# Substitutions in a minibinder against a Rhodospirillales thioesterase domain-containing protein

The target was a thioesterase domain-containing protein from Rhodospirillales.

Target sequence: MTLVTPPGEAALDDAVLAAEDLAQRVGSALMERDRVGRSLGIALAGIGPGWASMEMTVRDDMINGHDICHGAYLFALADTACAYAGNSRNINTLSQGVSLAFVAPALKGERLSAEARECVTAGRSSYYDVCITRPNGDVVAILRGHCRTVGGAVLGAEDAFAKT

Starting binder: HPKTEDERDYDRLAGKIKKFLEENPDSNPRARRTALAVMETPSLSPREKVYLMLATIYKYGGDMEGVVESYHEEVAANQ

Modelled complex:
Amino acid sequence: MTLVTPPGEAALDDAVLAAEDLAQRVGSALMERDRVGRSLGIALAGIGPGWASMEMTVRDDMINGHDICHGAYLFALADTACAYAGNSRNINTLSQGVSLAFVAPALKGERLSAEARECVTAGRSSYYDVCITRPNGDVVAILRGHCRTVGGAVLGAEDAFAKT
Amino acid sequence: HPKTEDERDYDRLAGKIKKFLEENPDSNPRARRTALAVMETPSLSPREKVYLMLATIYKYGGDMEGVVESYHEEVAANQ
């Protein structure tokens, strides 16, 4: 027992790791269930308590009449990131409303990243900020998501509890 | 600042989890010790305490499944 964290800090570290583990397991389960995300090629890049990062490459069949990515696909990417972040603590949560602004066009072949982070939670309402960026960091779109807690958990008990 | 209604609700929920853990000393000792240490951390908001205590029970306290289910029902009912 050499470089030992003081007992109170070690227990808090355990709790933080437990929250990260739960988020990872929720993210994996949502990926298995998420047919829209699979159809659009949306991949989970990272997830933790109150945040998620999703990726999508702009395909040719996502291009609108102005030769840029259709806003519907940018919405789907951002909303998916919001949903994963909103459910990351295993408290069943659904989207209730969004505000979306398109900042710059996304082009065919670009690999987009959407990062969602909790801004505030009050009662059954939780609010997330989502930013879609291209690889160089340029912002393509921003979304504010309003999510609402519904009853139950995302993972049932037998799936939520970690195995030794 | 004065506690909001939301903060009072989460304080009450955290207290219920703590009381359950204190009344069940035979439960997984890592889960119990870790969850109680979370409760005693003053820099955490009431909501953060509840989230971390529940996650701890999910990770280490498989024998406490009913506590977590009861909590999810209460959160849905109290909002």

All structures here were modeled, and every effect on binding is a prediction, not a measurement.

## Round 1: D6P and V68I

Carrying D6P and V68I, the binder was predicted to attach more firmly than the starting design, and became the running best. Pro6 lost the hydrogen bond from Asp6 to the target's Gly123 backbone. In a shifted pose, binder position 68 left the target's Phe161 for Gly152 and Ala153. Neither substitution could be credited alone.

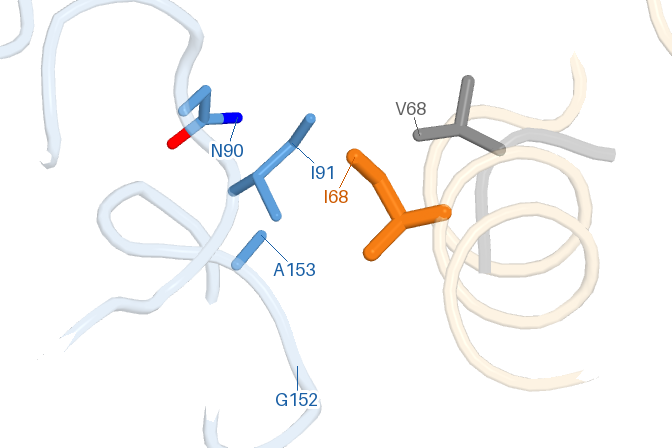
V68I near target Gly152 and Ala153, with the old binder laid onto the new pose (old side chain gray, new orange, target residues blue). Each close-up shows one of several predicted models, with close polar atoms joined by dashes; the description keeps to bonds found in a majority of the models.

## Round 2: R30N and H72I

In silico, R30N with H72I lowered affinity. Asn30 gave up arginine's salt bridge to the target's Asp14. His72 had packed against target Thr149, Gly151 and Gly152 and hydrogen-bonded to the Gly152 backbone, whereas nonpolar Ile72 only grazed the surface. Either loss could have been responsible.

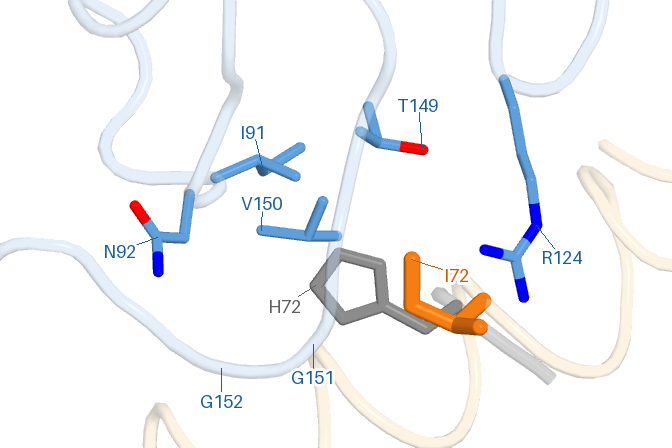
H72I near target Arg124, Thr149 and Gly152.

## Round 3: T34H, L52W and H72Y

Predicted binding by the T34H, L52W and H72Y variant trailed far behind that of the running best. No reliable pose emerged. Thr34 and Leu52 had both rested on the target's Ala15, and His72 beside its Gly152, so larger side chains may have crowded these close fits.

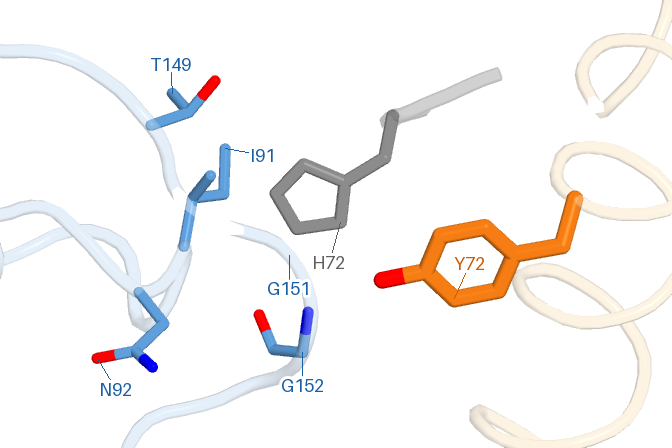
H72Y near target Thr149, Gly151 and Gly152, with the variant laid onto the earlier pose.

## Round 4: R33M and Y58F

Our model suggested that R33M with Y58F hindered recognition of the target. Binder position 33, in helix 2, only brushed the target's Ala11 either way. Phe58, lacking tyrosine's hydroxyl, kept target Leu22 and Leu155 but traded Arg25 for Ala160. These small differences left the cause unclear.

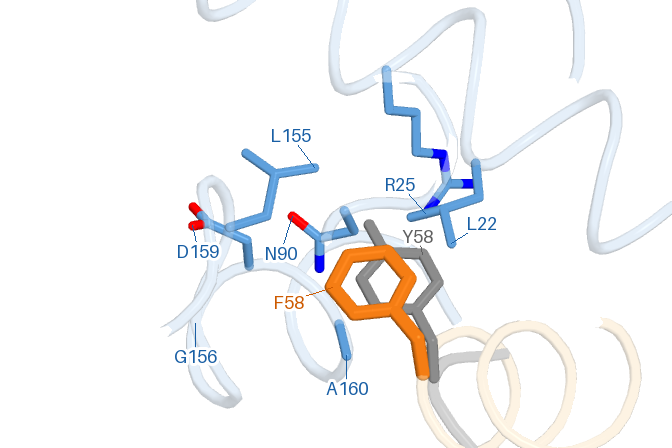
Y58F near target Leu22, Arg25, Leu155 and Ala160.

## Round 5: Q79E

The modeled interaction between the target and the Q79E variant suffered. The binder's terminal glutamine had hardly touched the target, while glutamate formed a salt bridge with its Arg124. That apparent gain did not explain the result, though exposed charge pairs often add little.

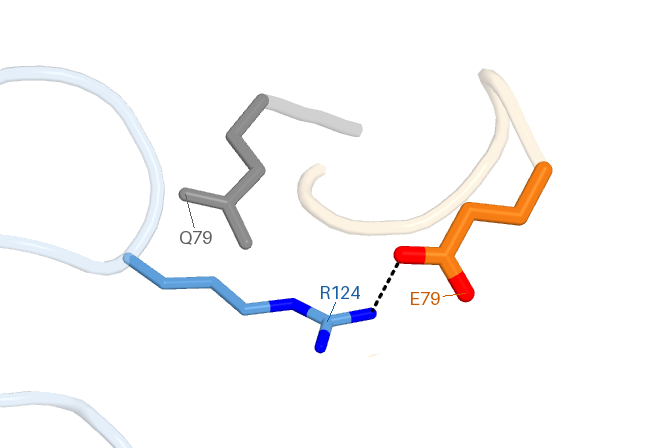
Q79E near target Arg124, with the old binder laid onto the new pose.

## Round 6: Y10D

The predicted effect of Y10D on binding was negative. Tyr10, in binder helix 1, had only skimmed the target's Thr121, and aspartate made no lasting contact. The pose shifted, and binder Arg47 lost a salt bridge to target Glu118, so the tyrosine may have mattered indirectly.

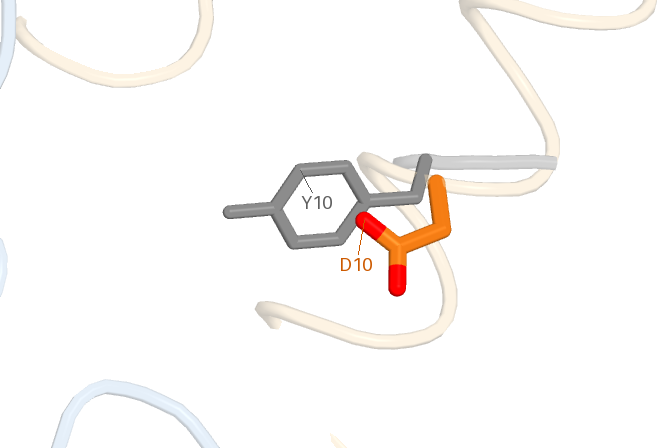
Y10D, with the old binder laid onto the new pose and no target residue close enough to draw.

## Round 7: Y58M and I68A

Carrying Y58M and I68A, the binder was expected to attach far less firmly. Met58 still packed on the target's Leu22 and gained a backbone hydrogen bond to its Arg25, but left its Leu155. Ala68 no longer reached target Gly152 and Ala153, and the pose shifted. Removing hydrophobic bulk from both positions probably loosened the fit.

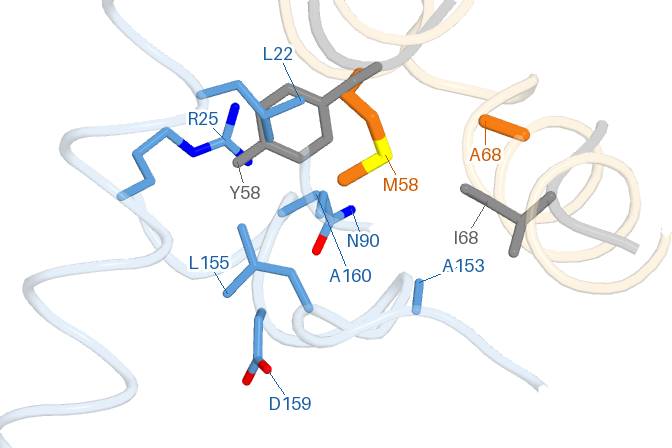
Y58M and I68A near target Leu22, Arg25, Ala153 and Ala160.

## Round 8: Y51H

In silico, Y51H raised affinity, and the variant became the running best. Tyr51, in binder helix 3, had packed against the target's Arg89 and Ile91. The smaller histidine left Ile91 but kept Arg89 and hydrogen-bonded to it. As the pose shifted, binder Glu5 and Asp9 formed salt bridges with target Arg124, so the benefit may have been both local and distant.

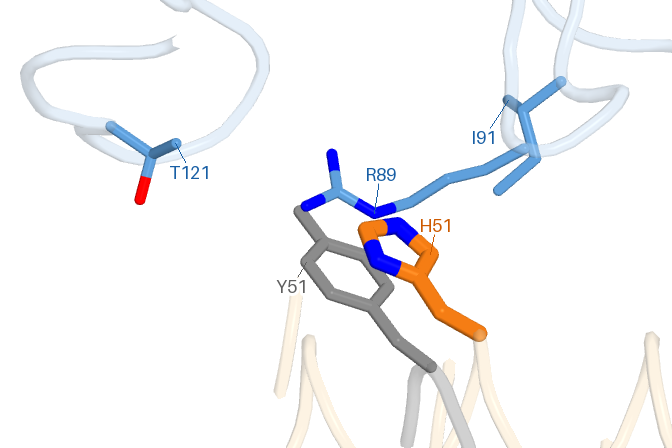
Y51H near target Arg89 and Ile91.

## Round 9: E65V

Computed binding by the E65V variant fell well short of the running best's. Valine, in binder helix 4, touched the target's Ala157 and Phe161 just as glutamate had, so local contacts did not explain the drop. Valine's weak helix preference might have contributed, and farther away binder Asp9 lost its salt bridge to target Arg124.

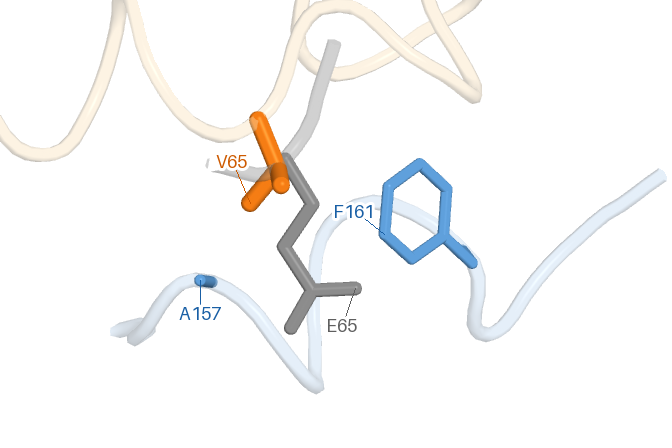
E65V near target Ala157 and Phe161.

## Round 10: L44M, Y58G and E65F

Our model suggested that L44M, Y58G and E65F together greatly hindered recognition. In the running best, Tyr58 packed on the target's Leu22, Ala160 and Phe161, hydrogen-bonded to its Asn90 and paired backbones with its Ala162. Glycine kept only a faint touch on Phe161, a likely but unproven cause. Phe65 retained target Phe161 without Ala157, while binder loop position 44 stayed marginal.

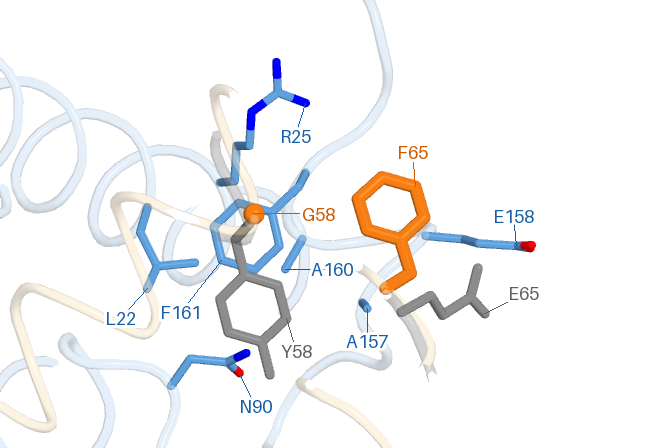
Y58G and E65F near target Leu22, Asn90, Ala157 and Phe161.

## Round 11: I68V

The predicted interaction between the target and the I68V variant suffered badly. Ile68 by now packed against the target's Phe161, which valine, one carbon smaller, scarcely reached. Binder Asp9 also lost target Arg124. This isolated reversal suggested that isoleucine had contributed to the gain in round 1.

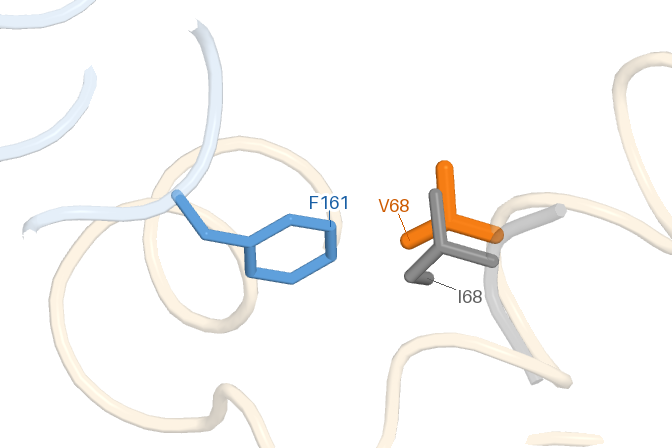
I68V near target Phe161.

## Round 12: R33V, L54M and E69M

The computed effect of R33V, L54M and E69M on binding was strongly negative. Met54 lost leucine's packing against the target's Ile91, and binder positions 33 and 69 lost their faint contacts. Binder Glu5 and Asp9 also released target Arg124. No single substitution could be blamed.

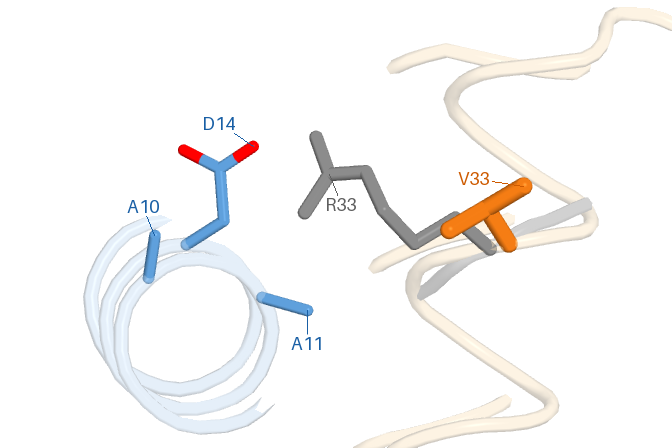
R33V near target Ala11 and Asp14.

## Round 13: P6D, I57M and G62P

Carrying P6D, I57M and G62P, the binder was predicted to attach more firmly, and became the running best. Local contacts did not explain this: the restored Asp6 and the new Met57 sat more loosely against target Gly123 and Phe161, respectively. Pro62 may have stiffened a binder loop. Meanwhile, binder Arg47 left target Glu118 and the like-charged Arg89 to hydrogen-bond with Thr121 and the Gly123 backbone.

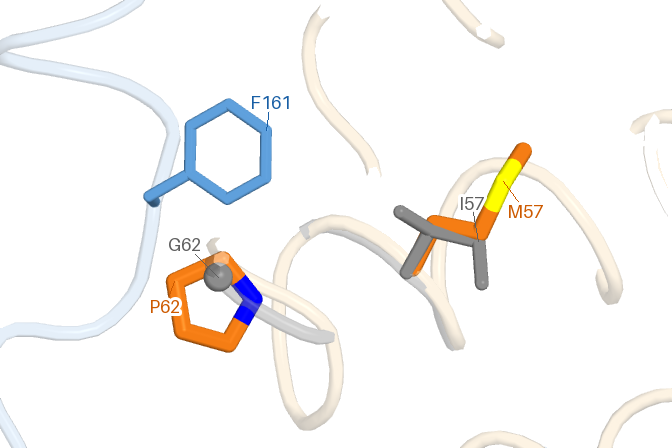
I57M and G62P near target Phe161.

## Round 14: E5K

In silico, E5K lowered affinity sharply. Glu5, in binder helix 1, had packed against the target's Arg124 and formed a salt bridge with it. Lysine held no contact, and binder Asp9 lost its bridge too. Repulsion between the positive lysine and arginine was a plausible cause.

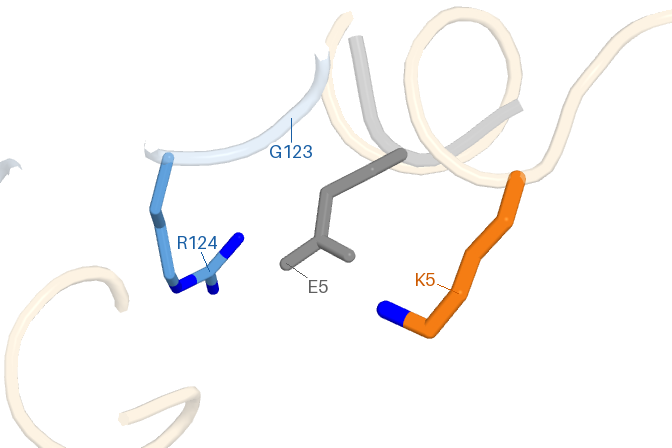
E5K near target Gly123 and Arg124.

## Round 15: Y58W

Modeled binding by the Y58W variant trailed that of the running best. Tryptophan kept the target's Leu22, Ala160 and Phe161 and added its Gly156 and Ala157, but lost the hydrogen bonds to its Asn90 and Ala162. Helix 1 of the binder also lost its salt bridges to target Arg124. Broader packing apparently could not replace tyrosine's particular fit.

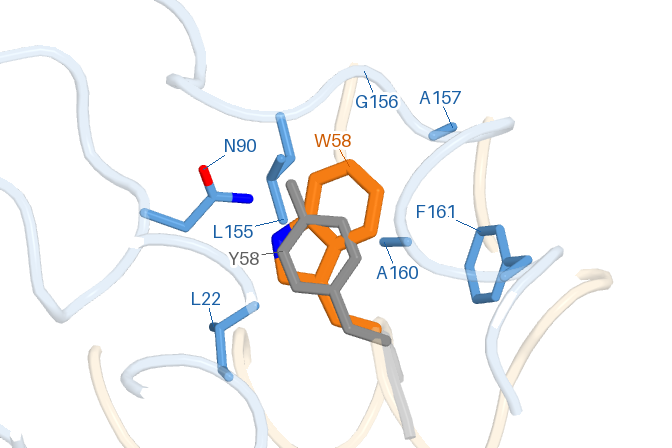
Y58W near target Leu22, Asn90, Ala160 and Phe161.

## Round 16: R33I

Our model suggested that R33I hindered recognition of the target. Arg33 formed a salt bridge with the target's Asp14 in the running best, whereas isoleucine merely brushed its Ala11. A long, positive side chain seemed better suited to this acidic spot.

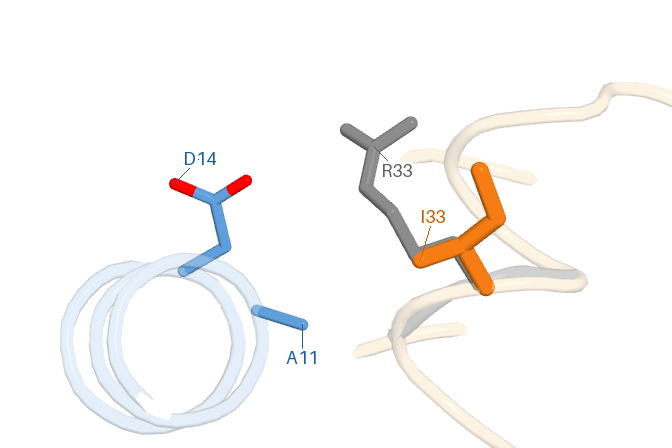
R33I near target Ala11 and Asp14.

## Round 17: R47S

The predicted interaction between the target and the R47S variant was essentially unaffected, and the running best was kept. Serine, in binder helix 3, lost arginine's hydrogen bonds to the target's Thr121 and Gly123. Binder Glu5 and Asp6 gained packing and a hydrogen bond, respectively, at Gly123, perhaps compensating.

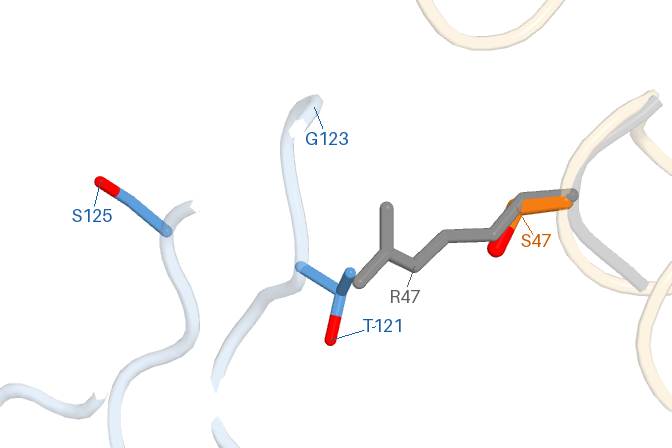
R47S near target Thr121 and Gly123.

## Round 18: Y58L

The expected effect of Y58L on binding was negative. Leucine preserved packing on the target's Leu22, Ala160 and Phe161 but, like tryptophan, lost the hydrogen bonds to its Asn90 and Ala162. Hydrophobic contact alone again seemed insufficient.

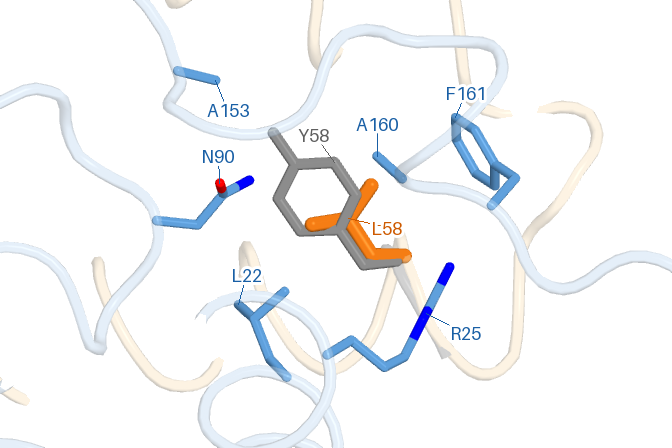
Y58L near target Leu22, Asn90, Ala160 and Phe161.

## What the predictions favored

The best design overall came from round 13 and carried Y51H, I57M, G62P and V68I relative to the start. It was predicted to bind far better than the starting design, with a confidently modeled interface.

Final binder: HPKTEDERDYDRLAGKIKKFLEENPDSNPRARRTALAVMETPSLSPREKVHLMLATMYKYGPDMEGVIESYHEEVAANQ

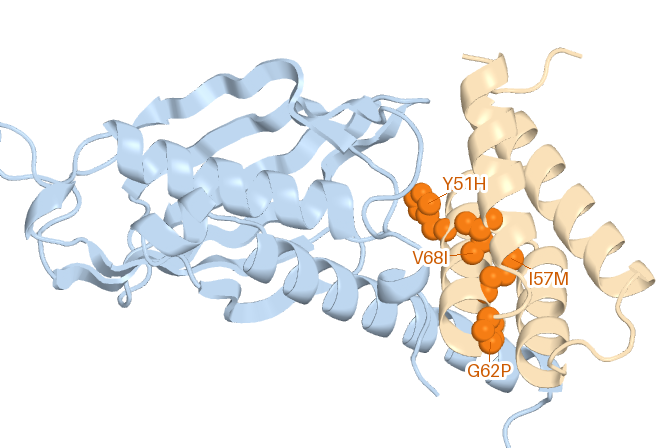
The final complex, with the target pale blue, the binder pale orange and side chains differing from the start as orange spheres.

The predictions favored a hydrophobic center with well-placed polar groups. Binder Tyr58 combined packing on target Leu22, Ala160 and Phe161 with hydrogen bonding to Asn90, and every variant replacing it fared worse. Binder position 68 preferred isoleucine to valine against target Phe161, position 65 preferred glutamate to valine, and position 51 preferred histidine to tyrosine beside target Arg89. Binder Thr34, Leu52 and Ala55 covered the target's alanine-rich helix, while Leu54 met its Ile91 and His72 its Gly152, though none was tested alone.

Around this center, the models favored complementary charges: binder Glu5 and Asp9 facing target Arg124, Arg30 and Arg33 facing Asp14, and Lys59 facing Asp21. Binder Arg47 appeared replaceable, and an acid at binder position 79 was unfavorable despite its salt bridge. The predictions argued against positive charge at position 5, aspartate at 10, less bulk at 68, a nonpolar residue at 33, and enlarging positions 34, 52 and 72 together.